Reading side-chain swaps in a minibinder for a MerR family regulator

The target is a MerR family transcriptional regulator from Actinomycetes, possibly just one domain of the protein. Its site combines a helical surface with neighbouring loops, and offers aliphatic, aromatic and charged side chains.

Target sequence: MLGHTGRPAGGVRAEARETGLVIPSARSQGGFRLYTETDVARLMVIGRMKPLGFTLDQMRDLLEAADCLDGDDALEDGEREALLERVRTCQQAAAEQVEKLRIQLERAEDFAVTLGARLEQNAPAARF

Starting sequence of the 75-residue minibinder: SEKELEDLKEEAQSVVDKAIEALNNDLPAEELRKLISDLRKKVTEYKEKYGGIDAELLNIYTMAELVVKILSILQ

The predicted pose of the binder on its target:
Amino acid sequence: MLGHTGRPAGGVRAEARETGLVIPSARSQGGFRLYTETDVARLMVIGRMKPLGFTLDQMRDLLEAADCLDGDDALEDGEREALLERVRTCQQAAAEQVEKLRIQLERAEDFAVTLGARLEQNAPAARF
Amino acid sequence: SEKELEDLKEEAQSVVDKAIEALNNDLPAEELRKLISDLRKKVTEYKEKYGGIDAELLNIYTMAELVVKILSILQ
């Protein structure tokens, strides 16, 4: 059964967990690695998850779940629900990180304002 | 020439590999921005000299531009 990054392109299976998150699924006659739209999609997911603190394993797990949900194969009743729960867990983790980043942004903005006020007061060499 | 084309493909592949490594390991994008700028100039010059590039170089070069762009946004 196939159902990973390389969705059923005629049932071919890619070895997504062999080296990293983005593994080229094709090679040219000269041995160059070529990239598919699936590879690009995985890169886009990585670019969104990595800043939120997700680990390599977490990103791989989500990508595998998404591949299964997007596949043409019929899923057993409990199987679909389990895959959706994996996605929901990631969504909740992402939401928590968004809130943490919002708070950090507020604190950084406050500090920048504080430094600006000190510059208005006079030469900083005497103040730090 | 065929050598120039192969050299560009190798350079493009190297940029992709380095950019993916930088993405995975949170490495800075500064060197990669320079590498993609140099590659872009060479690809443009090749297109002007020979009237185009083949599908393989287009594929790899397009990926190089994309990964470096994503890295730059994340920095």

Every structure and every effect on binding described here is computed, and none is measured.

At the start, the binder's first helix lies along the target's Phe32, Arg33 and Tyr35, while its third helix runs from the target's Leu34 towards Val40 and Leu43. Each variant is made from the best design so far, called the incumbent, and compared with it. Swaps always refer to binder positions.

Is complex formation with the target favoured or disfavoured by Q13Y+V67E? Strongly disfavoured, the prediction says. The binder's Gln13, in the first helix, hydrogen-bonds to the target's Arg33 backbone and to Tyr35, while Val67, in the third, rests against the target's Leu43. The variant cannot be placed reliably, so its contacts are unknown. A bulky ring may disrupt the hydrogen bonds, and a carboxylate would be poorly accommodated beside leucine, but the effects cannot be separated.

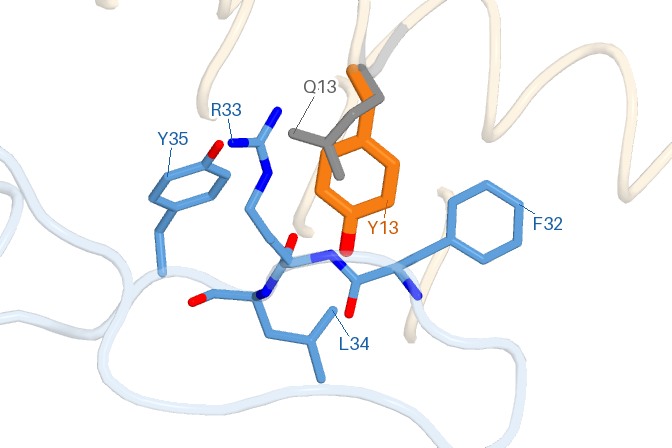
Q13Y is laid onto the earlier design's pose near target Phe32, Arg33 and Tyr35, with the old side chain gray, the new one orange and target residues blue. In every panel, a dashed line is a polar contact in that particular model; the discussion ignores those that don't recur across predictions.

Does binding survive K9I+L66A intact? No, it is predicted to weaken. In the incumbent, Lys9 lies against the target's Phe32, and Leu66 meets the target's Val40 and Leu43. No dependable arrangement emerges for the variant. Alanine probably leaves a gap over that hydrophobic patch, although the branched isoleucine could also contribute.

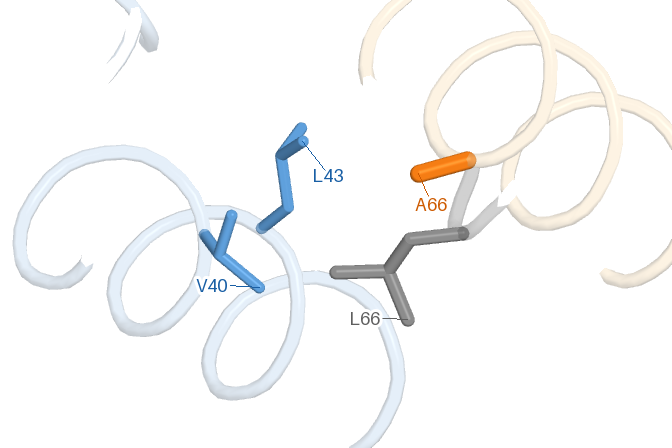
L66A is shown with target Val40 and Leu43.

Would the K9Y+N59V variant bind more weakly than the incumbent, or more strongly? Much more weakly, as modelled, and its placement is uncertain. The binder's Asn59 touches the target's Leu34 and hydrogen-bonds to the backbone of Tyr35. A valine side chain cannot make that bond, which is a plausible cost, but tyrosine at position 9 may also fit badly beside the target's Phe32.

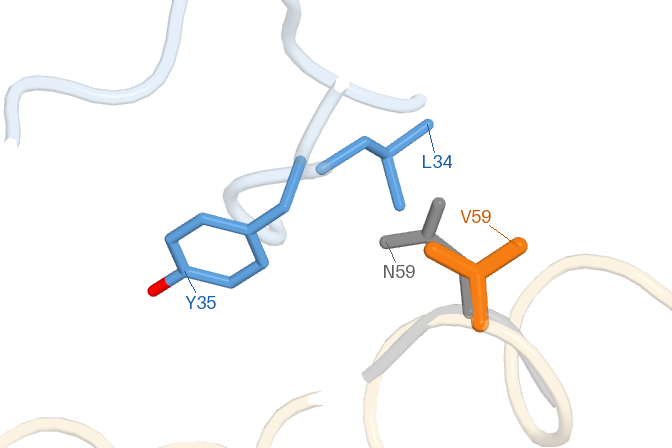
N59V is laid onto the earlier pose beside target Leu34 and Tyr35.

Does I60Y favour or disfavour the complex? It disfavours it in the prediction. Ile60, on the binder's third helix, nestles against the target's Phe32 and Leu34. With no trustworthy structure for the variant, we can only infer that a longer, rigid ring fits this space less well than a compact aliphatic group.

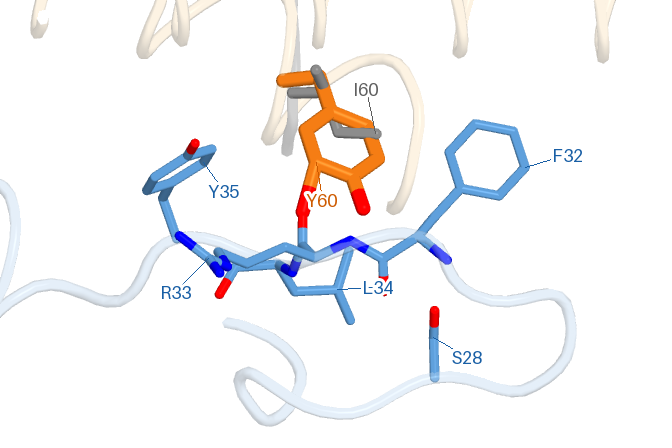
I60Y is shown with target Phe32, Leu34 and their neighbours.

Does binding come through I60Q+M63S unharmed? No, it is expected to weaken greatly. The binder's Ile60 and Met63 together cover the target's Phe32, Leu34 and Tyr35. The new contacts are unresolved, but making both positions polar, and shortening one, probably strips away hydrophobic packing.

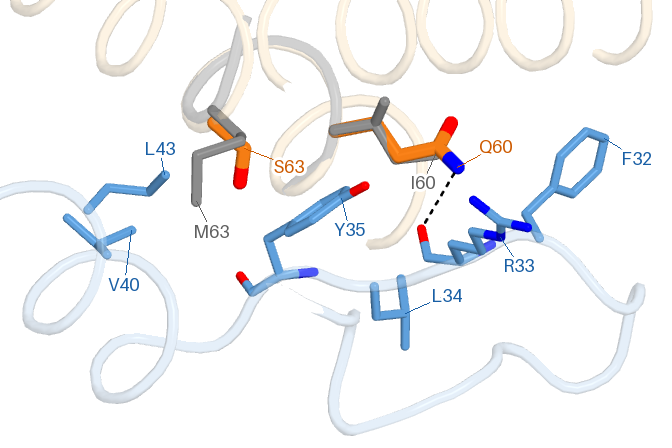
I60Q+M63S is shown with target Phe32, Leu34, Tyr35, Val40 and Leu43.

Would Q13M+N24D loosen or tighten the hold on the target? Loosen it, according to the calculation, which settles on no clear binding position. Methionine is close to glutamine in size but lacks the amide suited to bonding with the target's Arg33 backbone and Tyr35. The binder's Asn24 only grazes the target's Leu21 here, though its new charge cannot be ruled out as a cause.

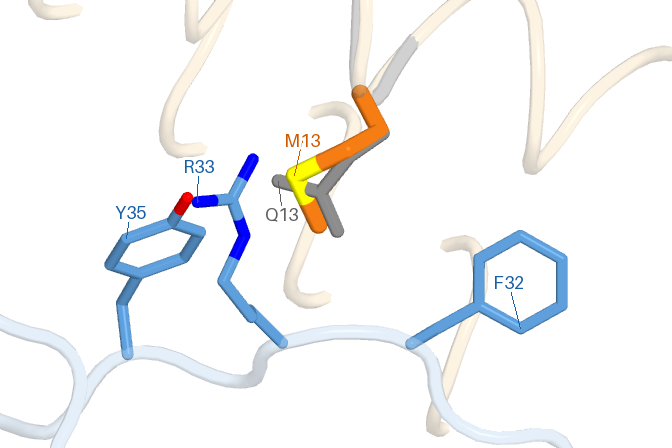
Q13M is laid onto the earlier pose near target Phe32, Arg33 and Tyr35.

Is complex formation helped or hindered by D17W? Hindered, in the model. Asp17, on the binder's first helix, forms a salt bridge with the target's Arg33. Where tryptophan would sit is unclear, but it removes the negative charge and adds considerable bulk, and either could explain the loss.

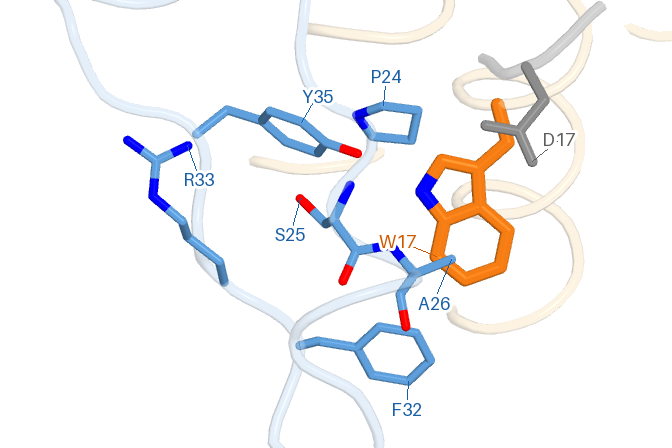
D17W is shown with target Pro24, Arg33, Tyr35 and nearby residues.

Does binding withstand Q13L alone? No, predicted binding weakens, and the variant has no reliable fit. This swap isolates the binder's Gln13. Leucine can offer packing but no side-chain hydrogen bonds, which suggests that the target's Arg33 backbone and Tyr35 need a polar partner here. The tyrosine and methionine variants are consistent with a preference for glutamine.

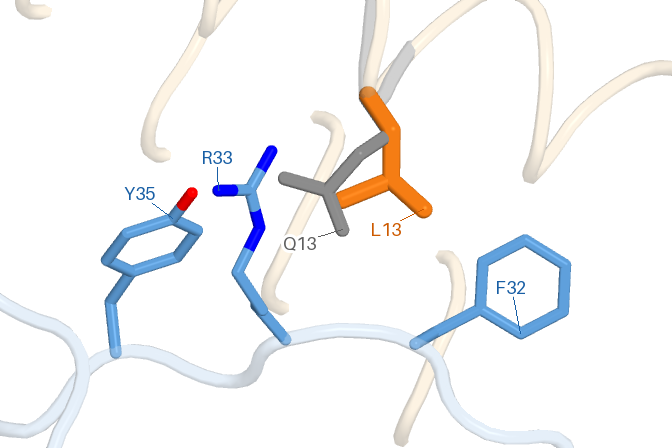
Q13L is laid onto the earlier pose beside target Phe32, Arg33 and Tyr35.

Would the M63Y variant bind more weakly than the incumbent, or more strongly? More strongly, the prediction says. Met63, in the binder's third helix, contacts only the target's Tyr35. Tyr63 keeps that contact and also reaches the target's Asp39, Val40 and Leu43, so its broad ring appears to fill the space between loop and helix. Elsewhere, the binder's Ile20 picks up the target's Pro24, while its Ile70 leaves the target's Leu43. M63Y is carried forward in the new incumbent.

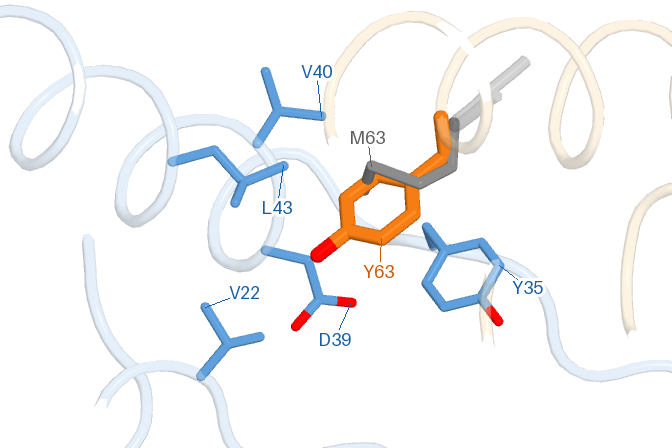
M63Y is shown with target Tyr35, Asp39, Val40 and Leu43.

Is complex formation favoured or disfavoured by I70V? Neither, as it is computed to be about the same. The binder's Ile70 now lies against the target's Gly47, whereas the smaller valine meets Leu43. The salt bridge from binder Asp17 to target Arg33 also disappears without an evident net cost, hinting that bulk may have mattered in D17W. The incumbent keeps Ile70.

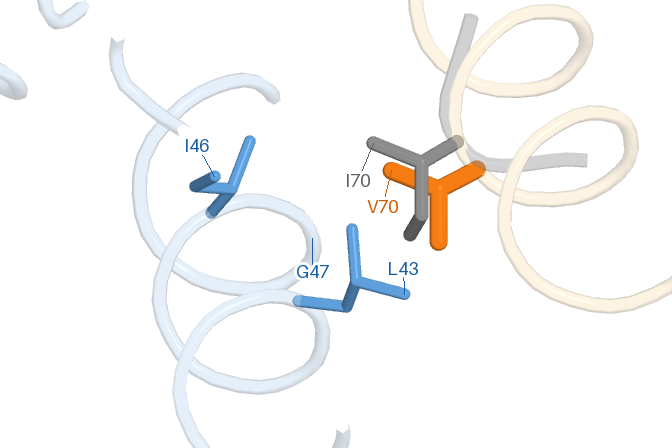
I70V is shown with target Leu43, Ile46 and Gly47.

Does binding survive V16I+N59D intact? No, the model has it weakening sharply, with no settled placement. Both binder positions face the target's Tyr35, Val16 through packing and Asn59 through a hydrogen bond to its backbone. Aspartate loses the amide's hydrogen-bond donor and adds a charge, while isoleucine may crowd the ring. Either could be responsible.

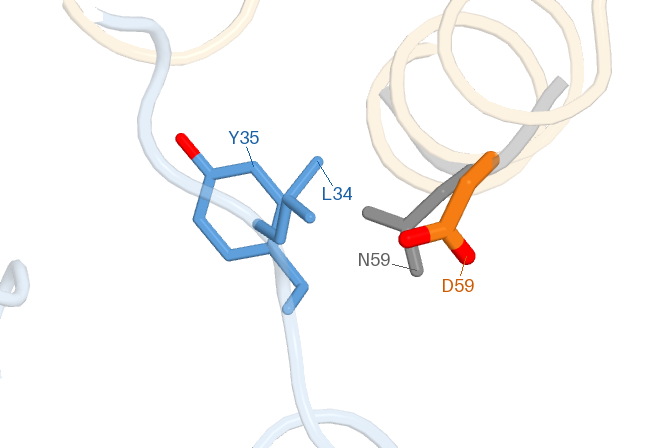
N59D is laid onto the earlier pose near target Leu34 and Tyr35.

Would I70V+L74N make binding weaker or stronger? Much stronger, by prediction. Leu74, in the binder's terminal loop, leans on the target's Lys50, whereas Asn74 hydrogen-bonds to that residue's backbone. Val70 now sits against the target's Ile46 as well as Gly47, and the binder's Ile73 also meets Gly47. The backbones of binder Val70, Leu71 and Ile73 all gain hydrogen bonds to the target's Lys50.

The end of a helix exposes carbonyl oxygens that suit a lysine's positive charge, and the swaps plausibly let this end settle around it. Since I70V alone changes little, L74N makes the difference when valine is present, though its effect without valine is untested. Both swaps join M63Y in the incumbent.

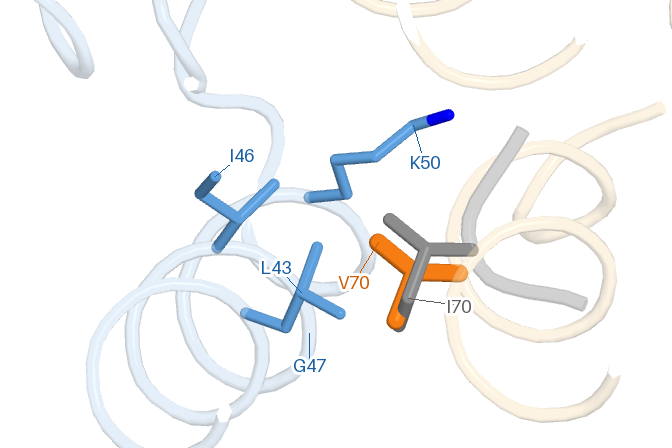
I70V is shown with target Leu43, Ile46, Gly47 and Lys50.

Does N24Q+D26T favour or disfavour the complex? It heavily disfavours it in the calculation. In this incumbent, Asn24 hydrogen-bonds to the backbones of the target's Leu21 and Val22. The longer Gln24 keeps the Leu21 bond and touches the target's Leu21 and Leu56, but gives up the Val22 bond. In the binder's adjoining loop, Asp26 just brushes the target's Leu56, and Thr26 finds no lasting partner.

Farther away, binder Tyr63 gains target Val22, but binder Glu56 loses target Phe32, and the binder's Val70 and Leu71 lose their bonds to the target's Lys50. The pair may shift how the whole binder sits.

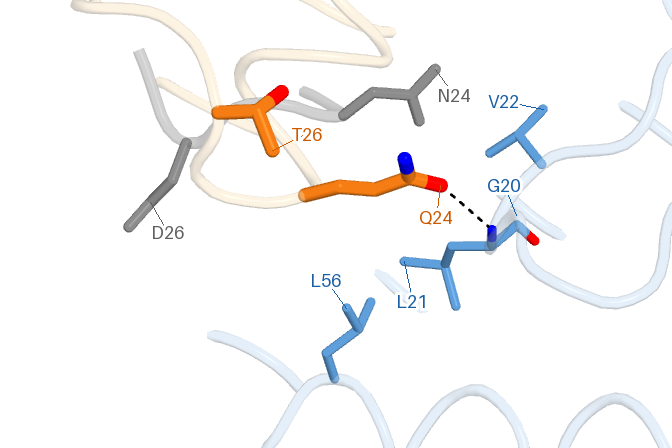
N24Q+D26T is shown with target Gly20, Leu21, Val22 and Leu56.

Does binding come through N74W unharmed? No, it is expected to weaken. Tryptophan trades the hydrogen bond to the target's Lys50 backbone for packing across Leu21, Ile46, Lys50, Leu56 and Met59. The binder's Asp26 also gains a salt bridge to target Lys50 and contact with Leu56. However, the binder's Val70 and Leu71 lose their backbone bonds to that lysine, and its Ile73 leaves the target's Gly47. The wider contact apparently fails to repay those losses.

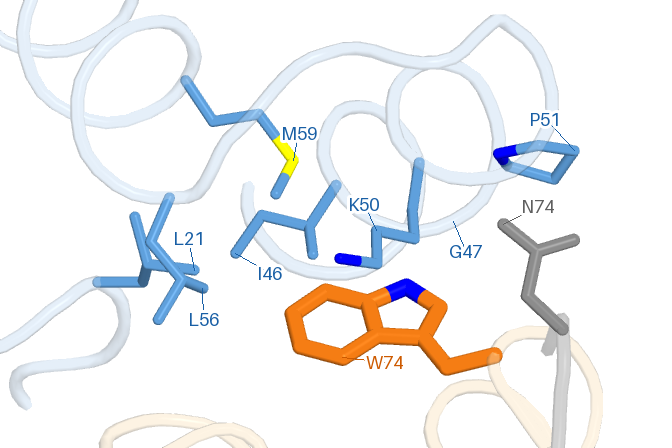
N74W is shown with target Leu21, Ile46, Lys50, Leu56 and Met59.

Would the N74Y variant hold the target less tightly or more tightly? Less tightly, as modelled. Tyr74 lies against the target's Lys50 and Pro51, and bonds to the backbone of Pro51 in place of Lys50. The binder's Leu23 also loses touch with the target's Leu21. Both aromatic swaps give up asparagine's bond to the Lys50 backbone, suggesting that this particular interaction is worth more than added surface.

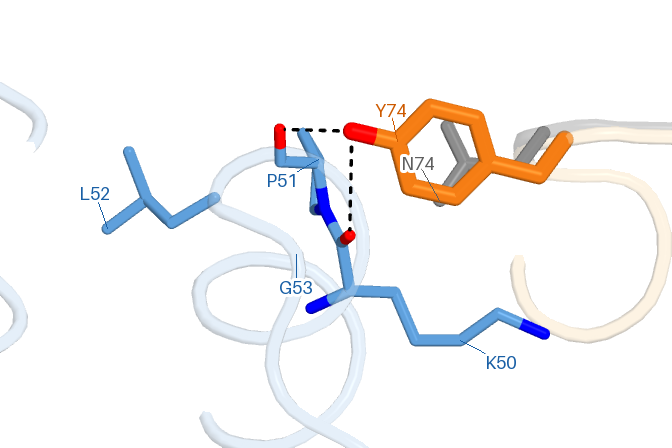
N74Y is shown with target Lys50, Pro51, Leu52 and Gly53.

Is complex formation helped or hindered by I20L+V67R? Greatly hindered, in a prediction that yields no credible arrangement. The binder's Ile20 and Val67 normally meet the target's Val22 and Leu43, respectively. Arginine, like the earlier glutamate, brings length and charge to a hydrophobic contact. That is a likely liability, but neither is tested alone, and leucine's different branching at position 20 may matter too.

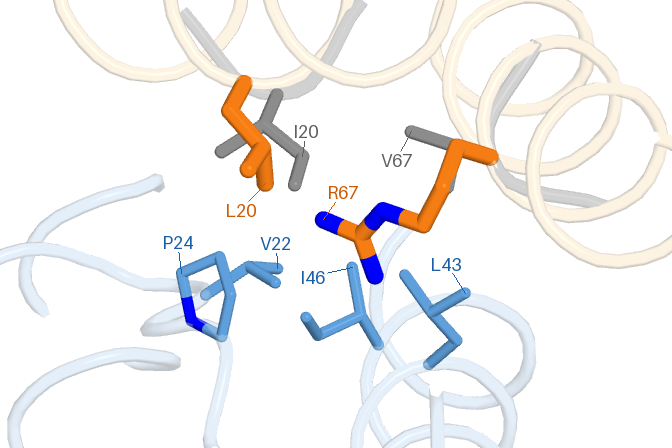
I20L+V67R is laid onto the earlier pose near target Val22, Pro24, Leu43 and Ile46.

Does binding survive R40K+E56Q intact? Yes, predicted binding is about level. Position 40, on the binder's second helix, has no persistent target contact with either side chain. Glu56, on the third, hydrogen-bonds to the target's Ser28, while Gln56 bonds to the target's Gln29 backbone, and both rest against Phe32 and Leu34. Binder Asn59 gains packing with target Tyr35 as binder Ile60 loses target Leu34. The incumbent stays.

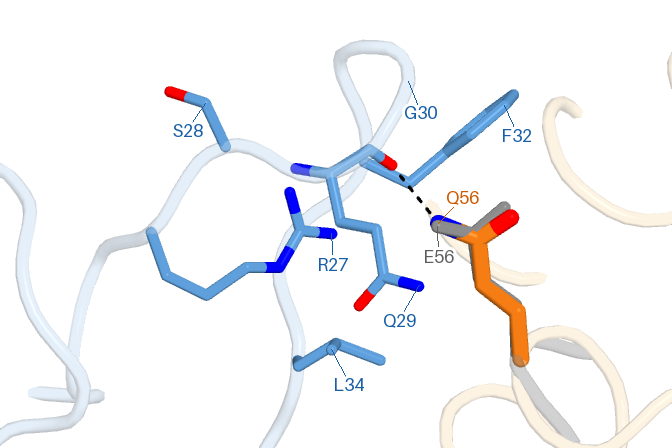
E56Q is shown with target Ser28, Gln29, Phe32 and Leu34.

Would E56Q alone make binding weaker or stronger? Probably neither, since the two designs are computed to be roughly equal. Gln56 drops the bond to the target's Ser28 but keeps its contact with Phe32 and Leu34, and binder Asn59 again adds packing with target Tyr35. Neither the charge nor that hydrogen bond seems essential. The swap is not kept.

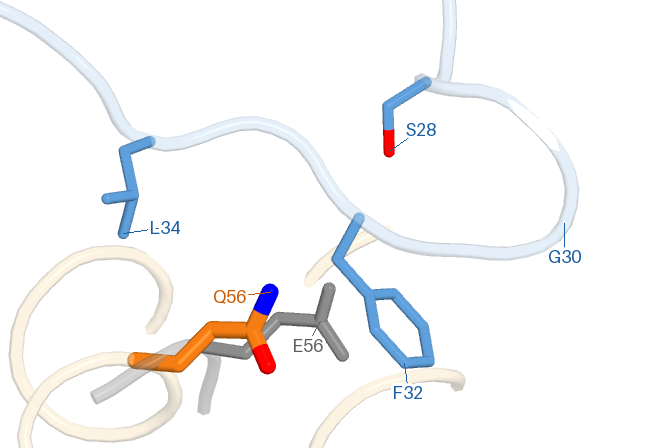
E56Q is shown with target Ser28, Gly30, Phe32 and Leu34.

Is complex formation favoured or disfavoured by E10A? Neither, as it is essentially unaffected in the model. Glu10, on the binder's first helix, rests against the target's Phe32, which alanine scarcely reaches. Other binder residues surround that ring and may make this contact dispensable. The incumbent is unchanged.

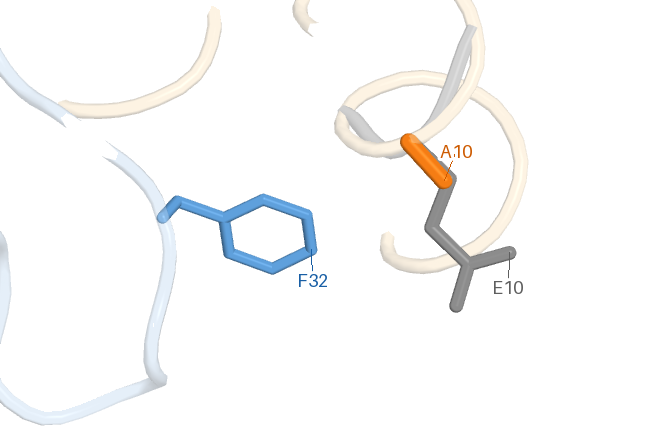
E10A is shown with target Phe32.

The best design overall carries M63Y+I70V+L74N. It is predicted to bind far better than the start, and its interface is modelled with confidence.

Final sequence: SEKELEDLKEEAQSVVDKAIEALNNDLPAEELRKLISDLRKKVTEYKEKYGGIDAELLNIYTYAELVVKVLSINQ

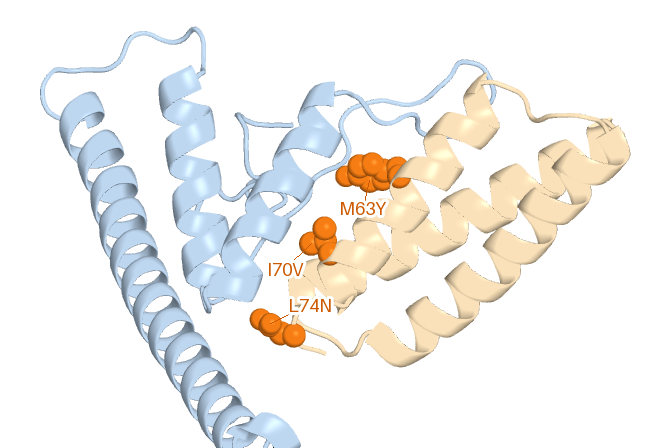
The whole final complex shows the target in pale blue and the binder in pale orange, with side chains that differ from the start as orange spheres.

What, then, does this target want from a binder? The predictions favour a hydrophobic face on the third helix, with each side chain sized to its place: compact Ile60 against the target's Phe32 and Leu34, aromatic Tyr63 reaching from the target's Tyr35 to Leu43, and, on the evidence of paired swaps, aliphatic Leu66 and Val67 over the target helix. Around that face they favour amides that bond to exposed target backbone, most clearly Gln13 and Asn74, and probably Asn24 and Asn59. They also favour keeping Asp17 opposite the target's Arg33, and pairing Val70 with Asn74 so that the binder's helix end engages the target's Lys50.

Binder positions 10, 40 and 56 tolerate the swaps tried. The predictions argue against hydrophobic replacements for Gln13 and large rings at 17, 60 or 74, and less directly against charge at 67 or small side chains at 63 and 66.